Engineer: The target is 5'-methylthioadenosine/S-adenosylhomocysteine nucleosidase from Bacillota.

Target sequence: MIGIIGAMEEEVNAILDKCEINQEKQILDCHFYEGKVFDKDIVVLQGGIGKVNAAICTSILISEYHPNFIINIGSAGGLQSNQNVGDVVISKEVAYHDVDVTAFGRQIGEIPGMPVVFKADSILVDKAKTILNEMNITYHHGLIVSGDQFIHQKVQVDEIKNNFPNALCSEMESTAIAQTCYKYQIPFIITRSLSDVFGKGNSSIQFDEYLKKASEASAKLCVELVKVA

Starting 76-residue minibinder: SRKPDEDLTPAERQERWLHYAFYAGARFFRLLENMRQSGDPDPAEIAEWERVGEEARRLWNAGDFEAAAKLLRAQL

In silico complex, binder last:
């Protein structure tokens, strides 16, 4: 069983269109699609927005379906000037940008009793890089940061870069998914398509064009990862 | 292929359009900030995007996520 977590309906449907889905159910506000691709069992989860919703739905996914590993897809805001819209970020590690327990001597992003960063599975990462190269998709491998803040103002971006100068992108779910996987001892990989890059001028790419291309690319990456895993 | 809105419950339809509005908003407001940070900002374009953003916020606050999403996507 392989778990796939998406957020946008377009992303989830692009995956489902490549799969043989035989069961659909909802537990709370978590939407599950169970089926097969190639000779592999899969479950696709359409999760909610934010850390707590992501952790709830990921925990239900693991307890109900017992996946061998989890792939997360979605969009993110790019934080580095060498990035372009449509580039893919692959997690080396993920961290919270909005956790501050420094009064107790902890690092920014460190929840007491947890690691500062959660590490993606290196085998899944290597396979994803190979697949993205074959697809001629530019990717970046490194740190993804998550938090329950919609990051759009310069002051917010500057604070993230000050605490995590190597952060490649920001979004609201990946680290909560990773922490849940960490507690269950489930391998994971996060892949995020850049919908925008902070500080880089207006994109000429229409949102619907970006979303169609990113959703199709993420779906192809997911099914190719399932095939070779 | 997505289910049409007609096949969704009112709650499922509201959830669909809330997500569409949120993700369109994410790109919209980041691009607006990029315009403000530009080395050669266009005040008329920024003012138009600010007006659209204010209207999308009003629609969102009224629970009209479909209208908010469509407004934001039309600008993008």
């Amino acid at each position: 069983m392989i778990g796939i977590i998406g957020a946008m309906e377009e992303e989830v449907n692009a995956i489902l269109d490549k799969c043989e889905i035989n069961q659909e159910k909802q537990i709370l506000d978590c939407h599950f699609y169970e089926g097969k691709v190639f000779d592999k069992d899969i479950v696709v989860l359409q999760g909610g927005i934010g850390k707590v919703n992501a952790a709830i739905c990921t925990s239900i996914l693991i307890s109900e379906y017992h996946p061998n590993f989890i792939i997360n897809i979605g969009s993110a805001g790019g934080l580095q000037s060498n990035q372009n819209v449509g580039d893919v970020v692959i997690s080396k590690e993920v961290a919270y940008h909005d956790v501050d327990v420094t009064a107790f001597g902890r690092q920014i992003g460190e929840i007491p009793g947890m690691p500062v960063v959660f590490k993606a599975d290196s085998i899944l990462v290597d396979k994803a890089k190979t697949i993205l190269n074959e697809m001629n998709i530019t990717y970046h491998h490194g740190l993804i940061v998550s938090g329950d803040q919609f990051i759009h103002q310069k002051v917010q971006v500057d604070e993230i870069k000050n605490n995590f100068p190597n952060a490649l992108c920001s979004e609201m779910e990946s680290t909560a998914i990773a922490q849940t996987c960490y507690k269950y001892q489930i391998p994971f990989i996060i892949t995020r398509s850049l919908s925008d890059v902070f500080g880089k001028g207006n994109s000429s790419i229409q949102f619907d064009e970006y979303l169609k291309k990113a959703s199709e690319a993420s779906a192809k990456l997911c099914v190719e990862l399932v095939k070779v895993a | 292929s997505r289910k049409p809105d007609e096949d969704l419950t009112p709650a499922e339809r509201q959830e669909r359009w809330l997500h569409y509005a949120f993700y369109a908003g994410a790109r919209f407001f980041r691009l607006l900030e990029n315009m403000r940070q530009s080395g050669d900002p266009d005040p008329a374009e920024i003012a138009e995007w600010e007006r659209v953003g204010e209207e999308a916020r009003r629609l969102w606050n009224a629970g009209d996520f479909e209208a908010a999403a469509k407004l934001l996507r039309a600008q993008l």

Where does it sit?

Analyst: Its first helix runs from the target's acidic Glu9 and Glu10, past Ile49, Phe150 and Phe207, to loops around His152 and Asp196. All structures and effects here are computed, so real binding may differ.

Engineer: With the start as our reference, what do Y20H and E33K do?

Analyst: Predicted binding is reduced. His20 keeps the hydrogen bond to target Glu9 but loses tyrosine's packing against Glu10. Lys33 reverses a charge among the same neighbours. Either mutation could be responsible.

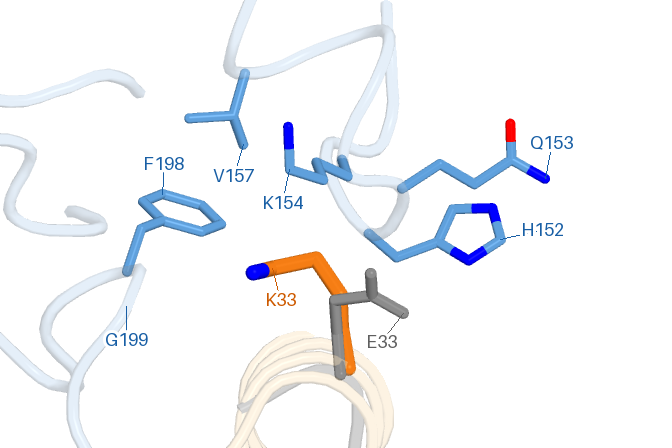
E33K near target His152, Gln153 and Phe198, with the old side chain gray, the new orange and target residues blue. Here and below, any dashes link polar atoms that lie close in one sampled model; the text follows the consensus of the predictions, so the two can differ.

Engineer: And S1T with K3H?

Analyst: Predicted binding is essentially unchanged. In the binder's opening loop, His3 gains a hydrogen bond to target Glu24 while position 1 loses one to Asp17, possibly an even trade.

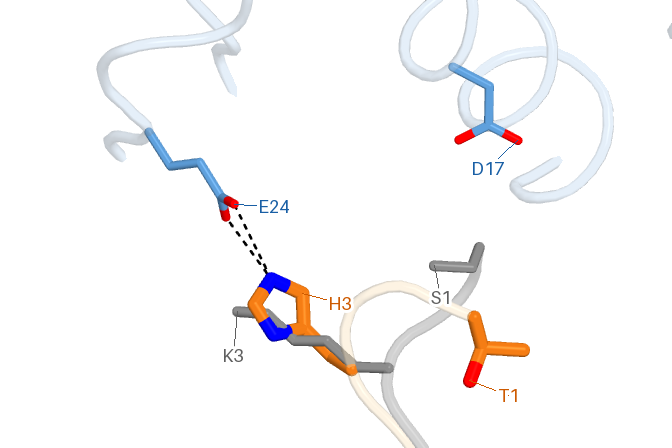
S1T and K3H with target Asp17 and Glu24.

Engineer: What about S1K, R16Y, Y20H and E45T?

Analyst: Computed binding goes down. Tyr16 rests against target Glu9 without arginine's salt bridge, and binder Arg73 loses its bridge to Glu10. Poorer charge pairing is a plausible cause.

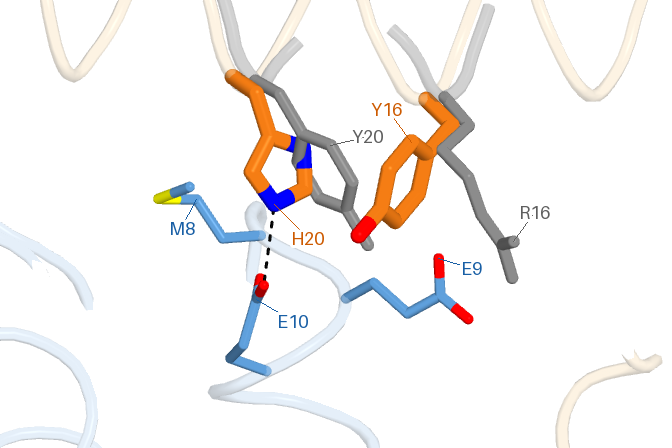
Y20H and R16Y beside target Met8, Glu9 and Glu10.

Engineer: How do E15G and R30Y fare?

Analyst: Expected affinity stays about level. Tyr30 gives up the salt bridge to target Asp196 but hydrogen-bonds to the backbone of Val197 and Phe198. Gly15 sheds both a bond to target His31 and a likely repulsion from Asp29.

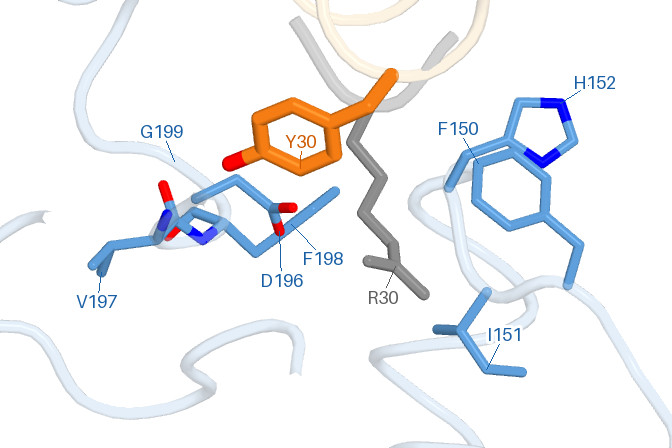
R30Y among target His152, Asp196, Val197 and Phe198.

Engineer: Suppose we combine Y20R, L31V, E33F and L76G?

Analyst: Computed binding hardly moves. Arg20 pairs with target Glu9 and Phe33 spreads onto Lys154 and Val157, while Gly76 loses packing against Phe207. These may offset each other.

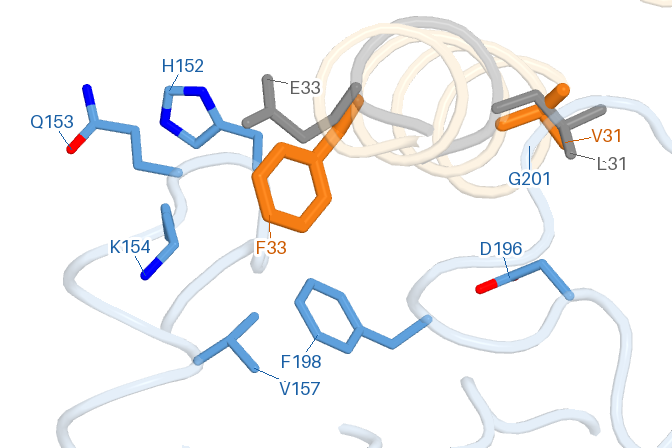
E33F and L31V with target Lys154, Val157, Asp196 and Gly201.

Engineer: What happens with K3H and E12R?

Analyst: Predicted binding is improved, and this mutant becomes the reference. Glu12 only grazes the target, whereas Arg12 lies against its His31 and hydrogen-bonds to Gln46. His3 again bonds to target Glu24. Since K3H is neutral alongside S1T, Arg12 may matter more, though nothing isolates it.

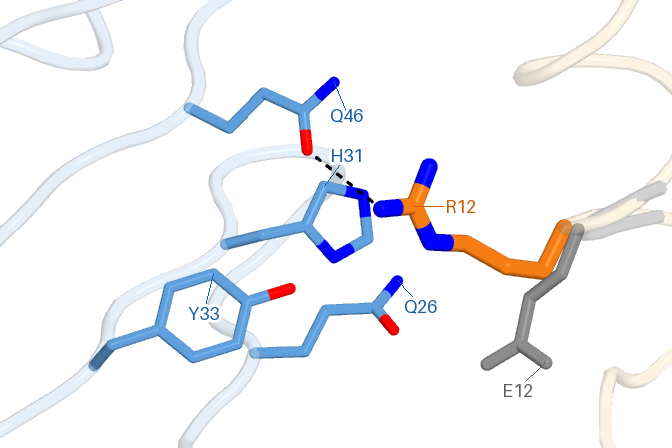
E12R near target Gln26, His31 and Gln46.

Engineer: From there, R16N, R30K, L31H and R73W?

Analyst: That set is expected to reduce affinity. Asn16 and Trp73 forfeit salt bridges to target Glu9 and Glu10, respectively. Lys30 still pairs with target Asp196 but lacks arginine's hydrogen bond to the Ile151 backbone.

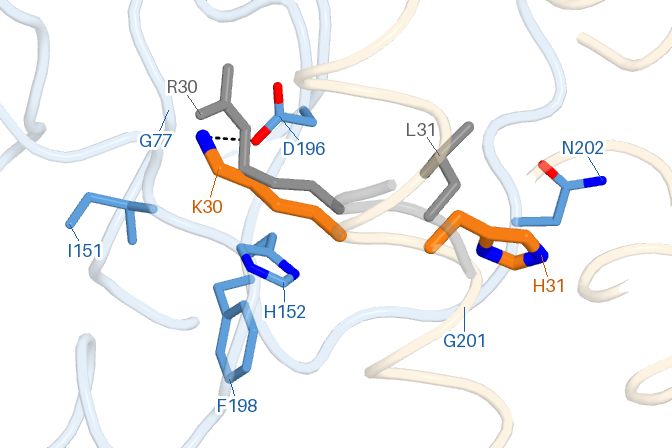
R30K and L31H with target Ile151, Asp196 and Asn202.

Engineer: How about H19M and Y20K?

Analyst: Computed binding goes up, so both join the reference. Met19 keeps contact with target Ile49 and reaches Ala7, while Lys20 bridges both Glu9 and Glu10. A flexible nonpolar chain beside a positive charge seems to match these adjoining hydrophobic and acidic patches.

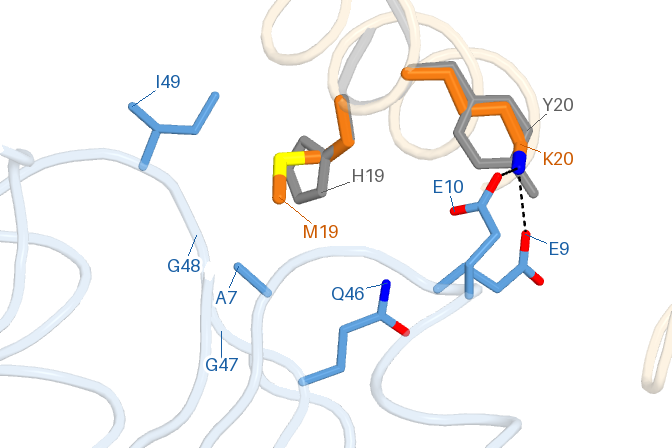
H19M and Y20K beside target Ala7, Glu9, Glu10 and Ile49.

Engineer: And E33L with Q37R?

Analyst: Predicted binding is sharply reduced, and the mutant cannot be placed reliably, so its contacts offer no explanation. In the reference, Glu33 bonds to the backbone of target Lys154, and Gln37 lies against Lys154 and Phe198. Removing an acid and adding a positive charge near that lysine may be unfavorable.

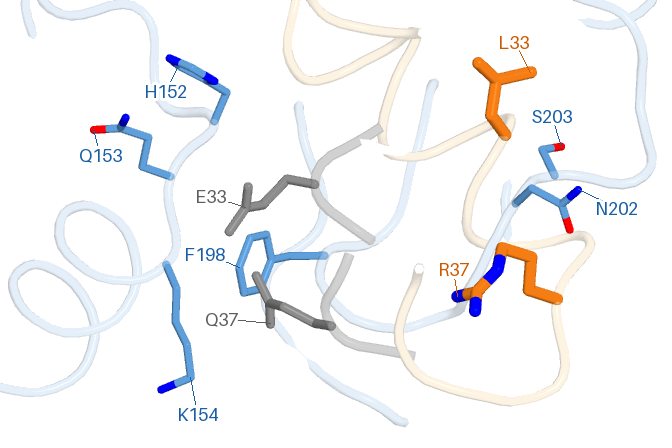
E33L and Q37R laid onto the reference's pose, near target His152, Lys154 and Phe198.

Engineer: What do E15Q, L31V, M35L and Q75H give?

Analyst: They are expected to enhance affinity, and all four carry forward. Gln15 keeps the hydrogen bond to target His31 and adds one to the Asp29 backbone, plausibly relieving repulsion between acids. Val31 and binder Trp49 now meet target Asn202. Leu35 and His75 make little or no contact.

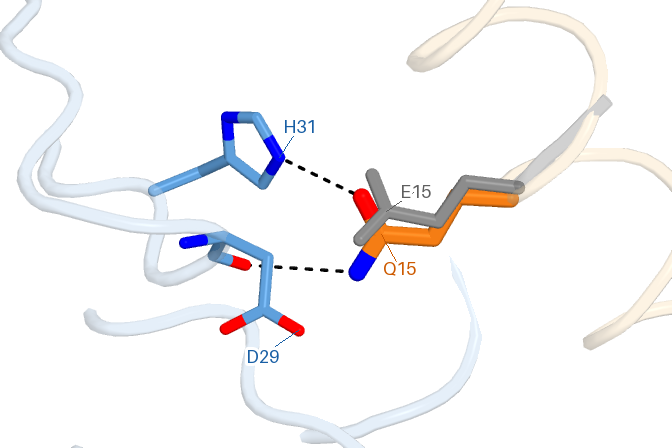
E15Q with target Asp29 and His31.

Engineer: What of A26F and R27K?

Analyst: Predicted binding is about the same. The larger Phe26 extends from target Phe150 to Ile151, while Lys27 holds the backbone of target Ser195 but releases that of Ile205. The reference stands.

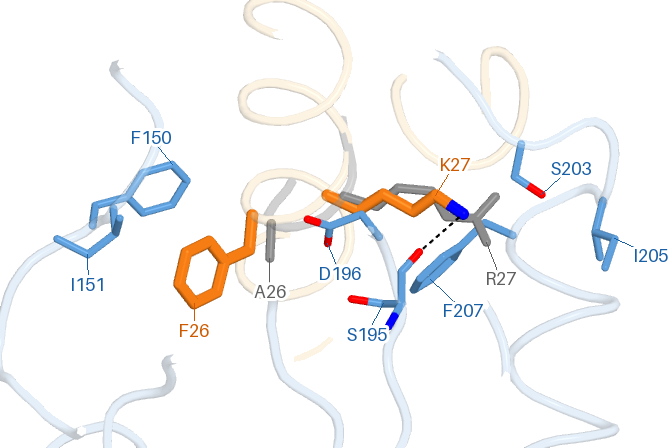
R27K and A26F among target Phe150, Ile151, Ser195 and Ile205.

Engineer: And H3K, R12E, M19H and V31Q?

Analyst: Computed binding drops. The three reversions remove contacts with target Glu24, His31, Tyr33 and Ala7, which fits the earlier gains. Gln31 still touches target Asn202.

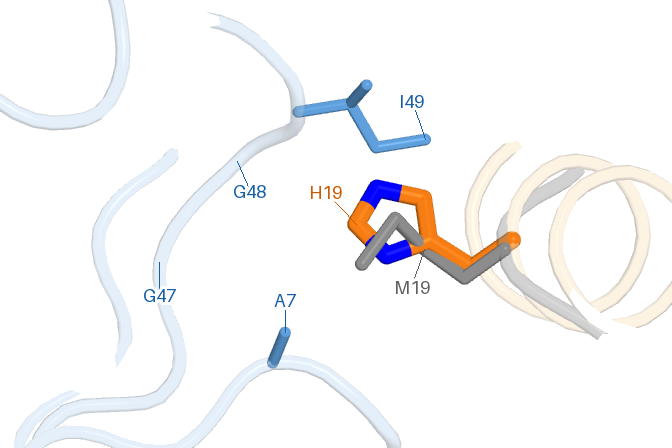
M19H beside target Ala7 and Ile49.

Engineer: How does K20T with A24G compare?

Analyst: Predicted binding is reduced. Short, neutral Thr20 loses the salt bridges to target Glu9 and Glu10. Gly24 lacks the methyl that meets target Phe207, and glycine may also loosen the helix.

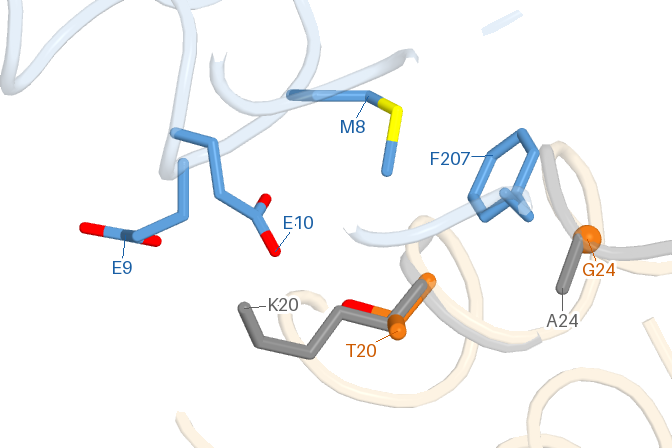
K20T and A24G with target Glu9, Glu10 and Phe207.

Engineer: What follows from Q15A, R16K, M19V and Q37D?

Analyst: This mutant is expected to reduce affinity. Ala15 cannot keep the hydrogen bonds to target Asp29 and His31, Val19 trades Ala7 for Met8, and Asp37 largely leaves Lys154 and Phe198. Lys16 preserves the bridge to target Glu9, so the cost probably lies elsewhere.

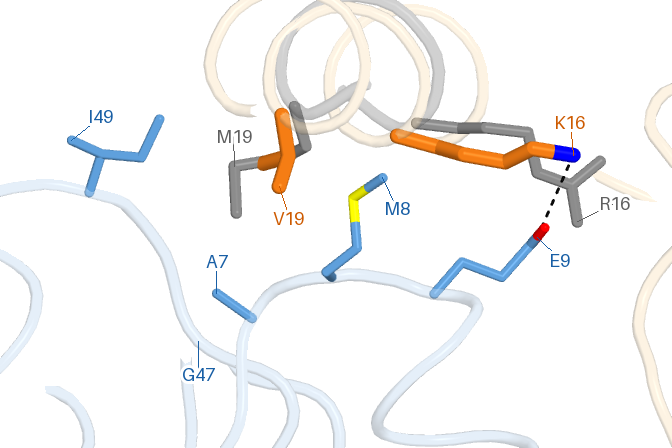
M19V and R16K near target Ala7, Met8, Glu9 and Ile49.

Engineer: And R30K with E33D?

Analyst: Computed binding goes down, although both charges are conserved. Lys30 again misses the target's Ile151 backbone. The shorter Asp33 bonds to target His152 but loses Gln153, Lys154 and Phe198, suggesting that reach and shape matter here.

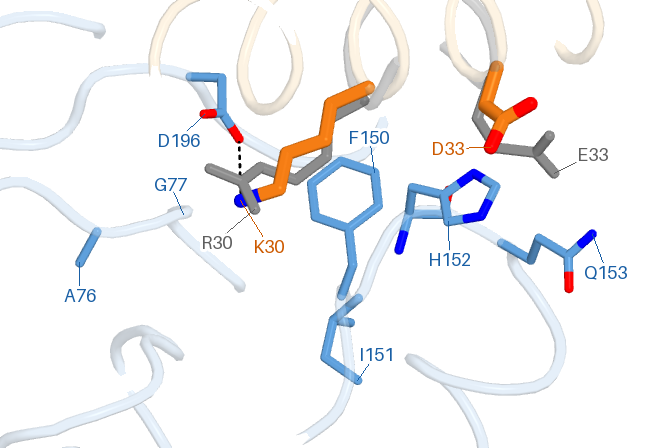
R30K and E33D among target Ile151, His152, Gln153 and Asp196.

Engineer: Which design is best overall?

Analyst: The one carrying K3H, E12R, E15Q, H19M, Y20K, L31V, M35L and Q75H. Its predicted binding is greatly improved over the start, with a confidently modelled interface.

Its sequence: SRHPDEDLTPARRQQRWLMKAFYAGARFFRVLENLRQSGDPDPAEIAEWERVGEEARRLWNAGDFEAAAKLLRAHL

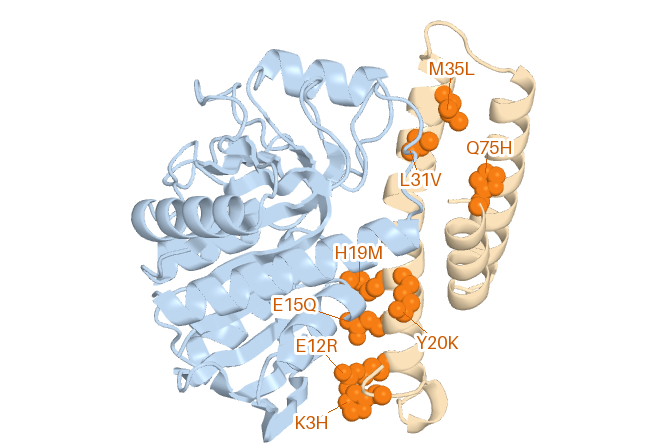
The final complex, with the target pale blue, the binder pale orange and side chains differing from the start as orange spheres.

Engineer: So what does this target want from a binder?

Analyst: The mutations come in groups, so individual preferences are inferences. The predictions favor positive side chains at binder positions 16, 20 and 73, facing target Glu9, Glu10 and Asp208. They also favor neutral Gln15 beside target Asp29, with His3 and Arg12 reaching the target's strands.

In the middle, Met19 suits target Ala7 and Ile49. The binder's Phe22, Tyr23 and Phe29, never varied, supply further nonpolar packing. Farther along, its Arg27, Arg30, Glu33 and Asn34 hydrogen-bond to the target's backbone, although Lys27, Tyr30 and Phe33 each appear in mutants with unchanged predicted binding.

The predictions argue against removing the positive charges facing the acidic patch, putting lysine at 30, shortening the side chains at 19 or 33, and combining Leu33 with Arg37 near target Lys154.